The target is a PemK family protein from Natrialbaceae: MASDLERCDVCYGDDPFKGADYSRPWVLISNESQPFQGDQYIALALTTRTWHDGFVRIPDDAWVEGGTPKSSSIVPWSVETIDANDIEFRQGRLETALVDETVATLTEYVS

The starting binder is an 89-residue helical miniprotein: MSLRELFEEEADRVRRFFRTGLYRPFRDRLSPRNREAMDELAREVREADGLGEEERYRRIGEALRRFLRRVPDAKEVIRKFFRIVFGDY

This is the structural model for those sequences.
């Protein structure tokens, strides 16, 4: 995989607690200022679940490229550092405005 | 949900897999044999786009069944395909 992944890309990759058998989509939220960007990324999980009001729904028109076969939301508290070697492929890209909104929500939980 | 509605939903998710561009990076990691089977499924799904709704769903269902039979060493390919297209996370 070329090192062309960047913030707002959605990638299919391992769940750090569960390994390759439980891969899922992750949206990358880190930028070039992160130490080791390109070797690892800060990311948030996507979910198909709808039971929590805090999930940030992804409308169809928020996909700049690609998407997911099932409608999904971003879980704004599901922060993980993902090793580039655990990313299988990029499956799409989200609009910056949606990612910025989600990061603002995450910041509310940690500030 | 009726059986017809369930069948239509499955066919639509298979269509979305190929229309969202997910198949290209997925297929590029497959063996040549499994890649050929995936490309045939993609072709059959695209050919179904020109048909009436009922015939489209029937043809996609048949194409998926043919795909599953053509991937003989491919428990992991089938599992991963199903997780991407139909799975919850």
């Amino acid at each position: 995989m070329a090192s062309d992944l960047e913030r707002c890309d959605v990638c299919y990759g391992d769940d750090p607690f569960k390994g390759a058998d439980y891969s899922r989509p992750w949206v990358l939220i880190s930028n070039e200022s992160q130490p080791f960007q390109g070797d690892q990324y800060i990311a948030l999980a996507l979910t198909t679940r709808t039971w929590h009001d805090g999930f940030v729904r992804i409308p169809d028109d928020a996909w700049v490229e690609g998407g997911t076969p099932k409608s999904s939301s971003i879980v704004p508290w599901s922060v993980e550092t993902i090793d580039a070697n655990d990313i299988e492929f990029r499956q799409g890209r989200l609009e910056t405005a949606l990612v910025d909104e989600t990061v603002a929500t995450l910041t509310e939980y940690v500030s | 949900m009726s059986l017809r509605e369930l069948f239509e939903e499955e066919a639509d998710r298979v269509r979305r897999f190929f229309r969202t561009g997910l198949y290209r990076p997925f297929r590029d990691r497959l063996s040549p044999r499994n890649r050929e089977a995936m490309d045939e499924l993609a072709r059959e799904v695209r050919e179904a786009d020109g048909l009436g709704e009922e015939e489209r769903y029937r043809r996609i269902g048949e194409a998926l069944r043919r795909f599953l039979r053509r991937v003989p060493d491919a428990k992991e390919v089938i599992r991963k395909f199903f997780r991407i297209v139909f799975g919850d996370y």

The site spans a strand surface carrying the target's Tyr12, Glu88, Phe89 and Gln91, the neighbouring loop from Gly66 to Ser72, and a patch around Leu46 to Thr48. The binder meets it with its first, second and fifth helices and its C-terminal tail. Nothing here is measured in a lab: structures and outcomes alike are computed predictions. Substituted positions always belong to the binder, and the residues they contact to the target.

## Design 1

We put phenylalanine in place of Ile84, which packs against the target's Tyr12 and Phe89 from the fifth helix. The modelled interface improves, and this becomes the parent sequence. The ring keeps both partners and reaches Pro69 and Gln91, probably filling the space better, although binder residues Arg83 and Phe86 each lose a contact.

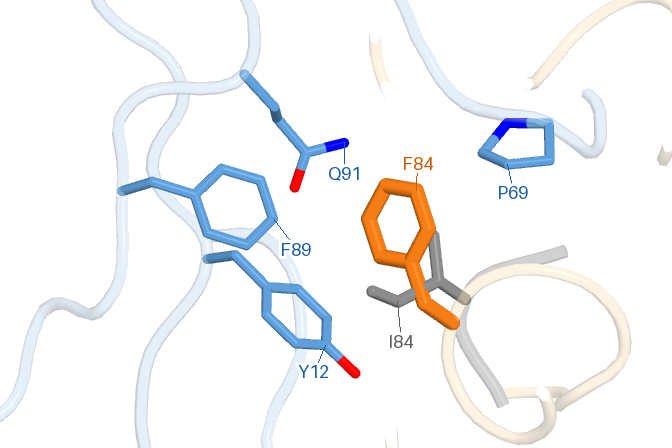
Phenylalanine (orange) replaces Ile84 (gray) among the target's Tyr12, Pro69, Phe89 and Gln91 (blue). Dashes in these pictures mark polar contacts in a single prediction; only those that persist from model to model count as bonds in the text.

## Design 2

Asparagine goes in place of Asp88, a tail residue that hydrogen-bonds to Thr48 and forms a salt bridge with Lys70. Predicted binding is essentially unchanged, so the parent stays. The neutral amide keeps the hydrogen bond and loses the salt bridge, suggesting that the charge contributes little.

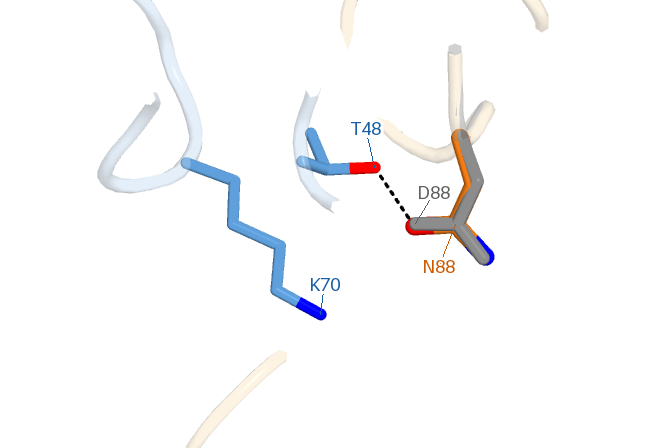
Asparagine replaces Asp88 beside the target's Thr48 and Lys70.

## Design 3

This design has leucine in place of Phe26, isoleucine in place of Lys80 and phenylalanine in place of Tyr89. Phe26 rests on the target's Phe89, and Lys80 grazes Glu88. Tyr89 lies against Arg24, Pro25 and Leu46 to Thr48, hydrogen-bonding to Ser72 and, through its backbone, to Thr47 and Thr48. The modelled interface deteriorates sharply. No reliable pose emerges, so the three effects cannot be separated.

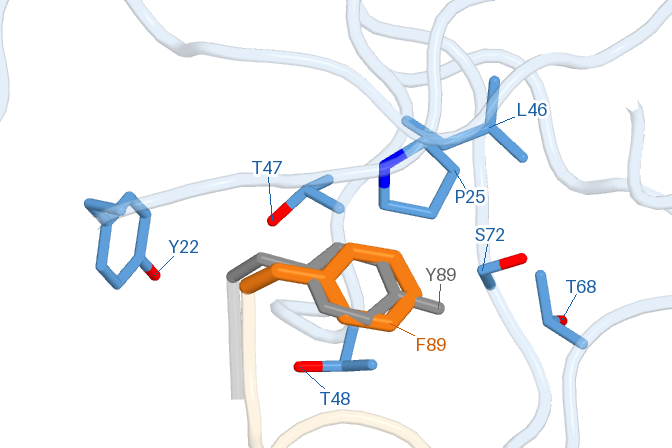
Phenylalanine replaces Tyr89 near the target's Pro25, Leu46, Thr48 and Ser72.

## Design 4

Next come tyrosine in place of Leu22 and tryptophan in place of Phe84. Both old residues touch Pro69 and Gln91, and Leu22, on the second helix, also covers Gly67 and Thr68. By the model, this design is far less likely to bind, and its placement is uncertain. Two larger rings may overcrowd the shared surface.

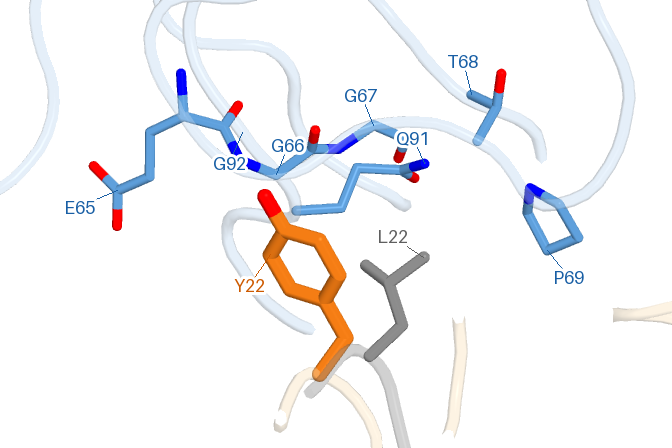
Tyrosine replaces Leu22, overlaid on the parent's pose, near the target's Gly67 to Pro69 and Gln91.

## Design 5

We try glutamate in place of Arg33, which has no lasting contact, and leucine in place of Phe84, the ring against Tyr12 and Phe89. The modelled interaction gets weaker, with no dependable pose. Losing the ring is the likelier cause, though the charge reversal could contribute.

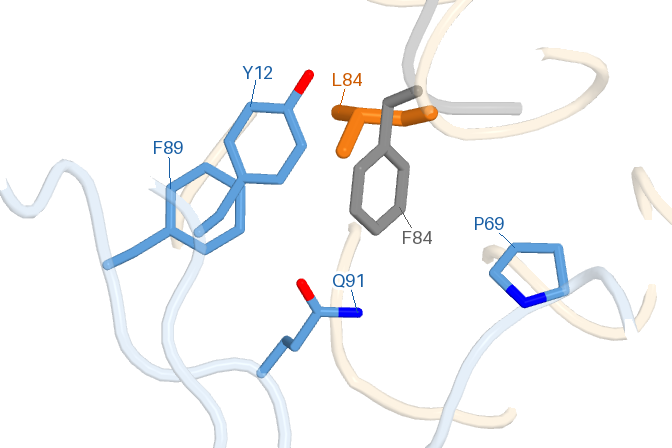
Leucine replaces Phe84 among the target's Tyr12, Pro69, Phe89 and Gln91.

## Design 6

Tryptophan goes in place of Tyr89, the terminal residue lying on Leu46 to Thr48. The modelled interface holds level, and the parent is retained. The indole keeps most of the packing and the backbone hydrogen bonds, gains Thr68, and gives up Arg24 and the hydrogen bond to Ser72. A large aromatic seems to suffice without the hydroxyl.

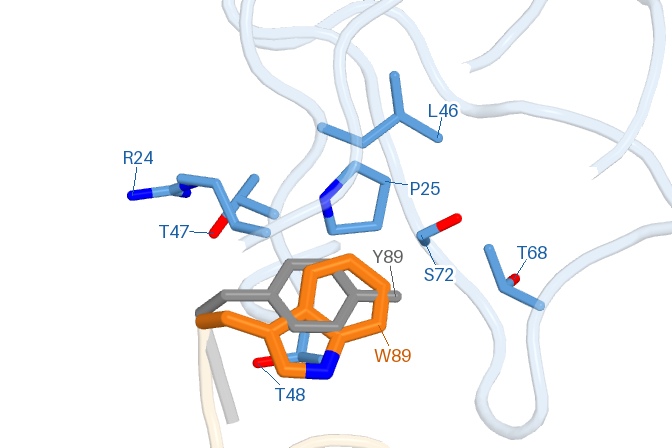
Tryptophan replaces Tyr89 near the target's Pro25, Leu46, Thr48, Thr68 and Ser72.

## Design 7

Here we have lysine in place of Arg16, leucine in place of Arg79 and valine in place of Tyr89. From the first helix, Arg16 lies on Pro69 and hydrogen-bonds to the Thr68 backbone; Arg79 only brushes Asp21, and Tyr89 covers the Leu46 patch. The combination is predicted to impair binding severely, leaving no trustworthy pose. Valine may be too small, and lysine may not reproduce arginine's flat, hydrogen-bonding tip.

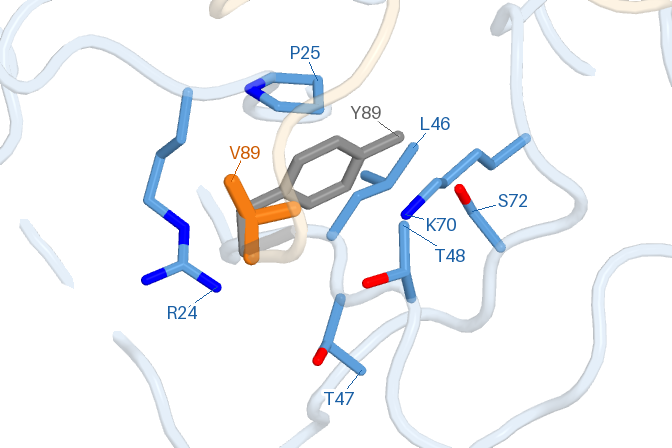
Valine replaces Tyr89 near the target's Arg24, Pro25 and Leu46 to Thr48.

## Design 8

This one carries methionine in place of Arg16, asparagine in place of Arg79 and threonine in place of Phe84, whose partners include Thr68, Asp21 and Tyr12, respectively. The modelled interaction gets much weaker, and the binder finds no settled position. Methionine cannot donate arginine's hydrogen bond and threonine offers little packing surface, so either could be responsible.

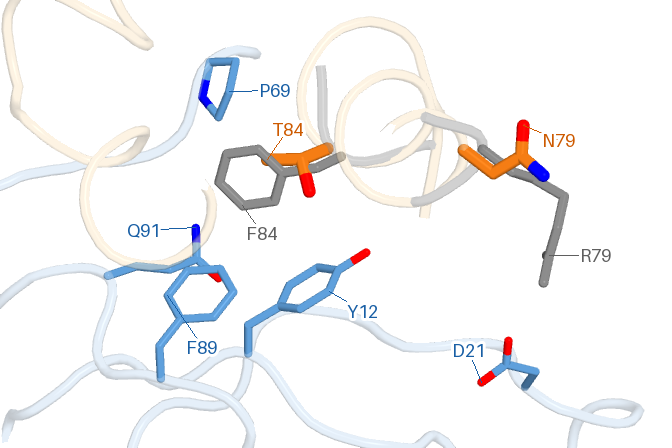
Threonine replaces Phe84 and asparagine replaces Arg79, with the target's Tyr12, Asp21, Pro69, Phe89 and Gln91.

## Design 9

Leucine in place of Phe84 is now tested alone, where the ring meets Tyr12, Pro69, Phe89 and Gln91. The design is less likely to bind, by the model, and has no reliable pose. This substitution could therefore explain design 5 by itself. With isoleucine also trailing phenylalanine, hydrophobicity alone appears insufficient here.

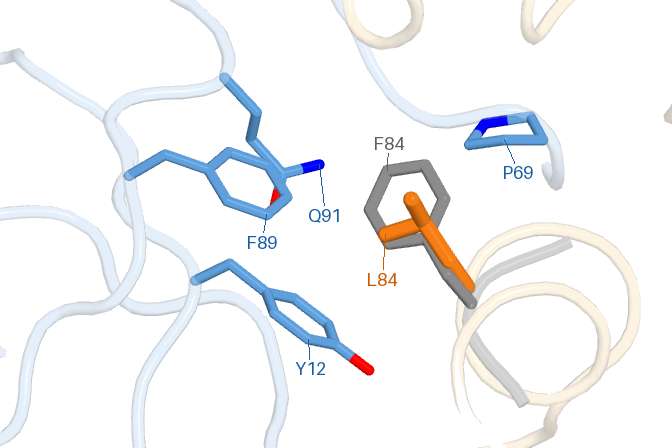
Leucine alone replaces Phe84 beside the target's Tyr12, Pro69, Phe89 and Gln91.

## Design 10

We combine tryptophan in place of Arg13, alanine in place of Leu22 and histidine in place of Lys80. Arg13 leans on the like-charged Lys70, Leu22 covers Gly67 to Pro69, and Lys80 skims Glu88. Predicted binding falls steeply, and the pose is unresolved. Lost leucine packing is one plausible cause among three.

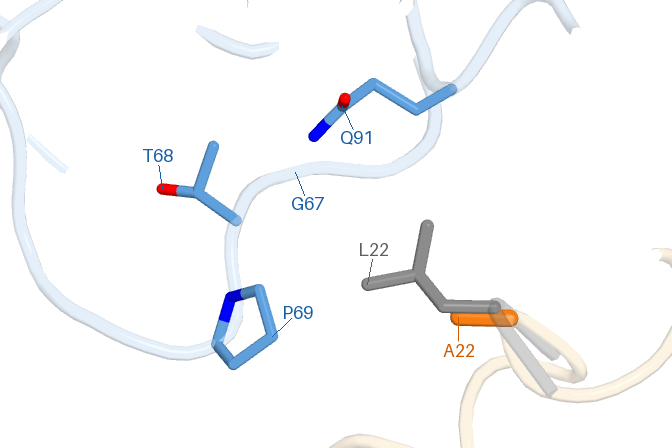
Alanine replaces Leu22, overlaid on the parent's pose, near the target's Gly67 to Pro69 and Gln91.

## Design 11

Glutamate goes in place of Leu22, which packs along Gly67 to Pro69 and Gln91, and tyrosine in place of Arg29, which forms a salt bridge with Glu88. The modelled interface deteriorates. The glutamate retains only Gly67, while the tyrosine lies against Glu88 and Phe89. A charge probably suits leucine's spot poorly, though neither substitution is isolated.

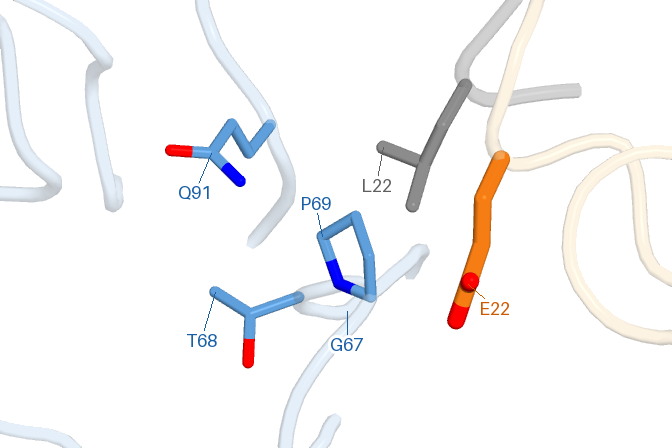
Glutamate replaces Leu22 beside the target's Gly67 to Pro69 and Gln91.

## Design 12

We put alanine in place of Thr20, which has no persistent contact in the parent, and leucine in place of Arg29, the partner of Glu88. The modelled interaction gets much stronger, and both substitutions enter the parent sequence. The alanine packs on Gly66, while the leucine makes no stable contact, so that salt bridge appears dispensable. A small side chain may let the first helix sit closer to the loop, but the credit belongs to the pair.

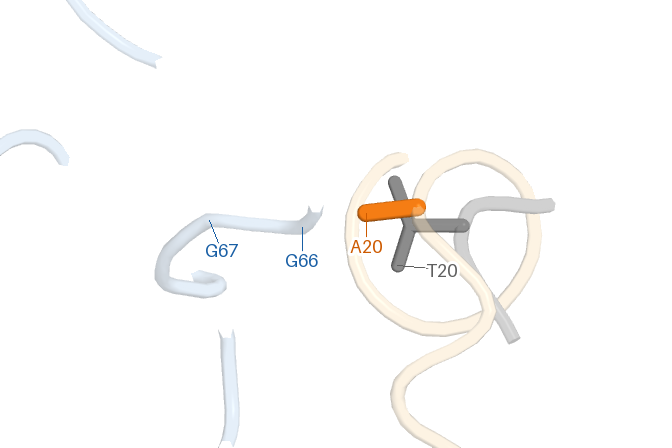
Alanine replaces Thr20 beside the target's Gly66 and Gly67.

## Design 13

Arginine goes in place of both Met1 and Gly50, neither of which has a steady target contact. This is predicted to impair binding greatly. The arginines make no lasting contacts either, so the interface offers no explanation; the binder's own fold may be affected.

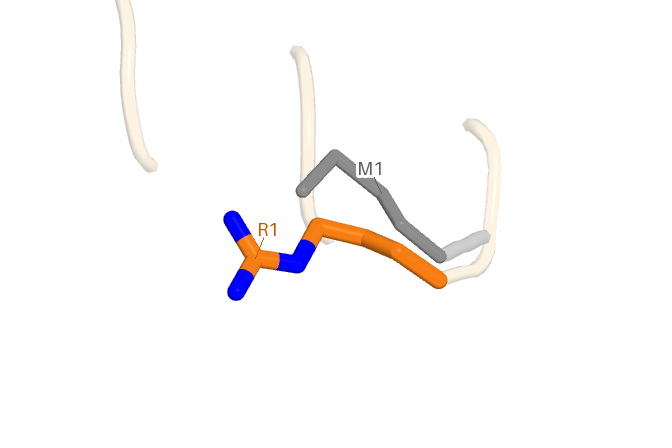
Arginine replaces Met1, with no target residue close enough to draw.

## Design 14

This design has glycine in place of Ala20, tryptophan in place of Phe84 and glycine in place of Tyr89, which pack against Gly66, the Tyr12 surface and the Leu46 patch, respectively. The model makes it far less likely to bind and cannot place it securely. The glycines remove packing and add flexibility, and the tryptophan may be oversized.

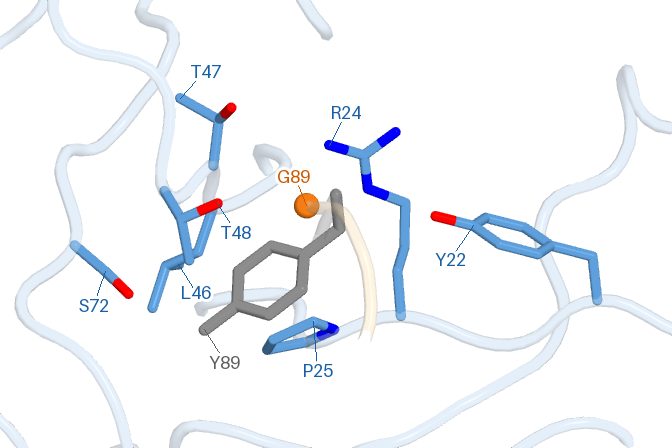
Glycine replaces Tyr89 near the target's Arg24, Pro25, Leu46 to Thr48 and Ser72.

## Design 15

We try leucine in place of Pro25, phenylalanine in place of Asp88 and leucine in place of Tyr89. The proline touches the target's Phe89, the aspartate binds Thr48 and Lys70, and the tyrosine covers Leu46 to Thr48. The modelled interface deteriorates badly, with no convincing pose. Losing the tail's hydrogen-bonding side chains and terminal ring may matter, but so may losing the proline.

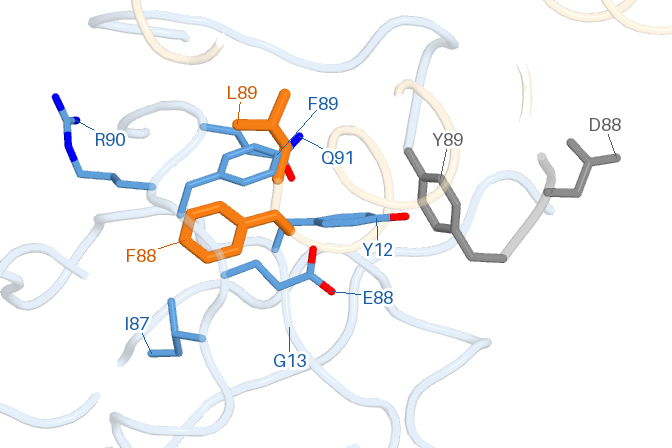
Leucine replaces Tyr89 and phenylalanine replaces Asp88, overlaid on the parent's pose, with the target's Tyr12 and Ile87 to Gln91.

## Design 16

Here glutamate stands in place of Leu6, glycine in place of Ala42 and alanine in place of Arg46, all without regular target contacts. Predicted binding stays about the same, and the parent stands. The new residues also stay off the target, which may explain the tolerance.

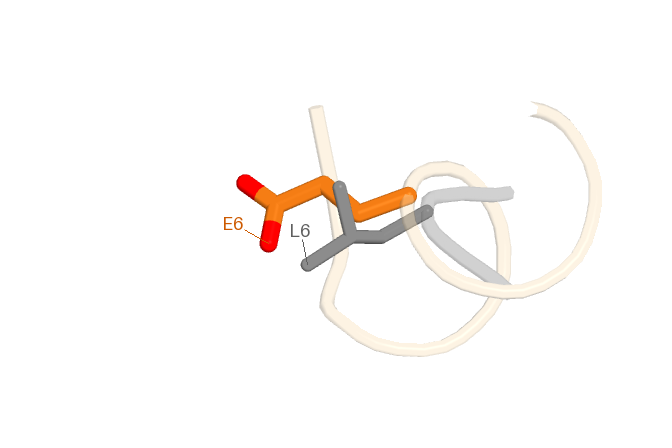
Glutamate replaces Leu6, with no target residue close enough to draw.

## Design 17

We introduce leucine in place of Asp12, alanine in place of Pro72 and glutamine in place of Arg83. Only Arg83 has a steady contact, lying against Asp21 and hydrogen-bonding to its backbone. The set is predicted to improve binding, and all three join the parent sequence. The glutamine keeps that hydrogen bond and adds one to Tyr12, a plausible source of the gain, although the other two could act indirectly.

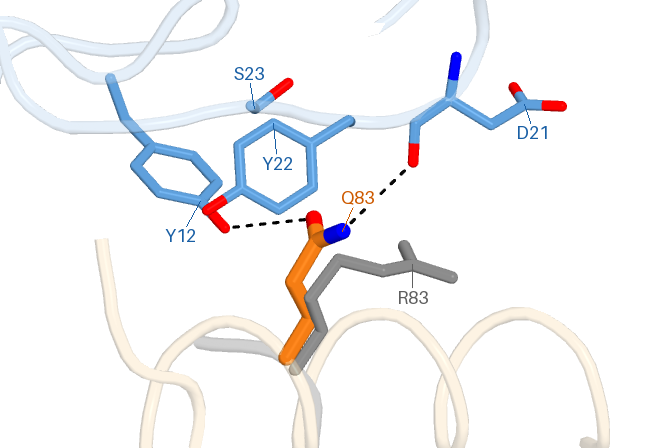
Glutamine replaces Arg83 near the target's Tyr12 and Asp21 to Ser23.

## Design 18

Glutamate goes in place of Leu22 and leucine in place of Phe84, the two residues that share Pro69 and Gln91. The modelled interaction gets far weaker. The glutamate hydrogen-bonds to Gln91 but leaves Gly67 and Thr68, and the leucine reaches only Tyr12 and Phe89. One new polar bond apparently cannot repay the lost packing.

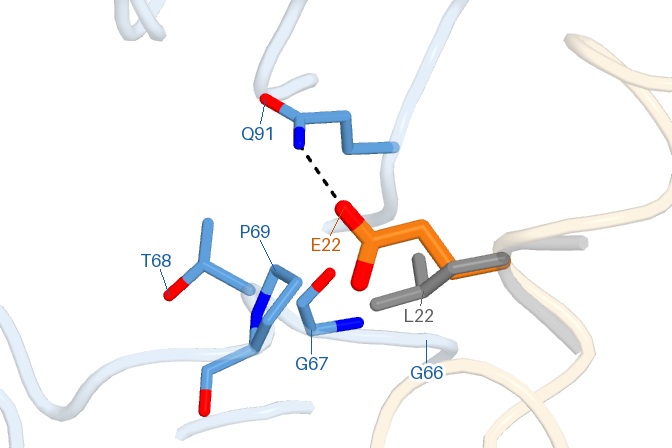
Glutamate replaces Leu22 near the target's Gly66 to Pro69 and Gln91.

## What this target wants

The best sequence is design 17, whose modelled interface is confident and far better than the starting one: MSLRELFEEEALRVRRFFRAGLYRPFRDLLSPRNREAMDELAREVREADGLGEEERYRRIGEALRRFLRRVADAKEVIRKFFQFVFGDY

It differs from the start by Leu12, Ala20, Leu29, Ala72, Gln83 and Phe84.

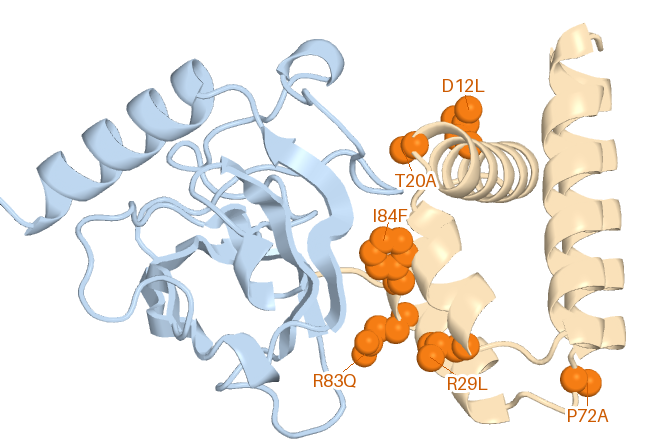
The final complex, with the target pale blue, the binder pale orange and the changed side chains as orange spheres.

The predictions favor phenylalanine at binder position 84, spanning the target's Tyr12, Pro69, Phe89 and Gln91, with leucine at 22 against the adjacent loop. They favor a large aromatic, tyrosine or tryptophan, at 89, whose backbone bonds to Thr47 and Thr48. Position 88 accepts aspartate or asparagine, both hydrogen-bonding to Thr48.

Support elsewhere comes only from combined substitutions. It points to alanine at 20 with leucine at 29, glutamine at 83 reaching Tyr12, and keeping the binder's Pro25 and Phe26 against the target's Phe89. Arg16 also looks worth keeping, since it engages Asp60, Thr68, Pro69 and Ser71 in the final model.

The predictions argue against aliphatic residues at 84 and, less directly, against tryptophan there, charge or a change of size at 22, and small side chains at 89. Close packing and well-placed hydrogen bonds seem to count for more than the salt bridges from positions 29 and 88, and even substitutions away from the interface can be costly.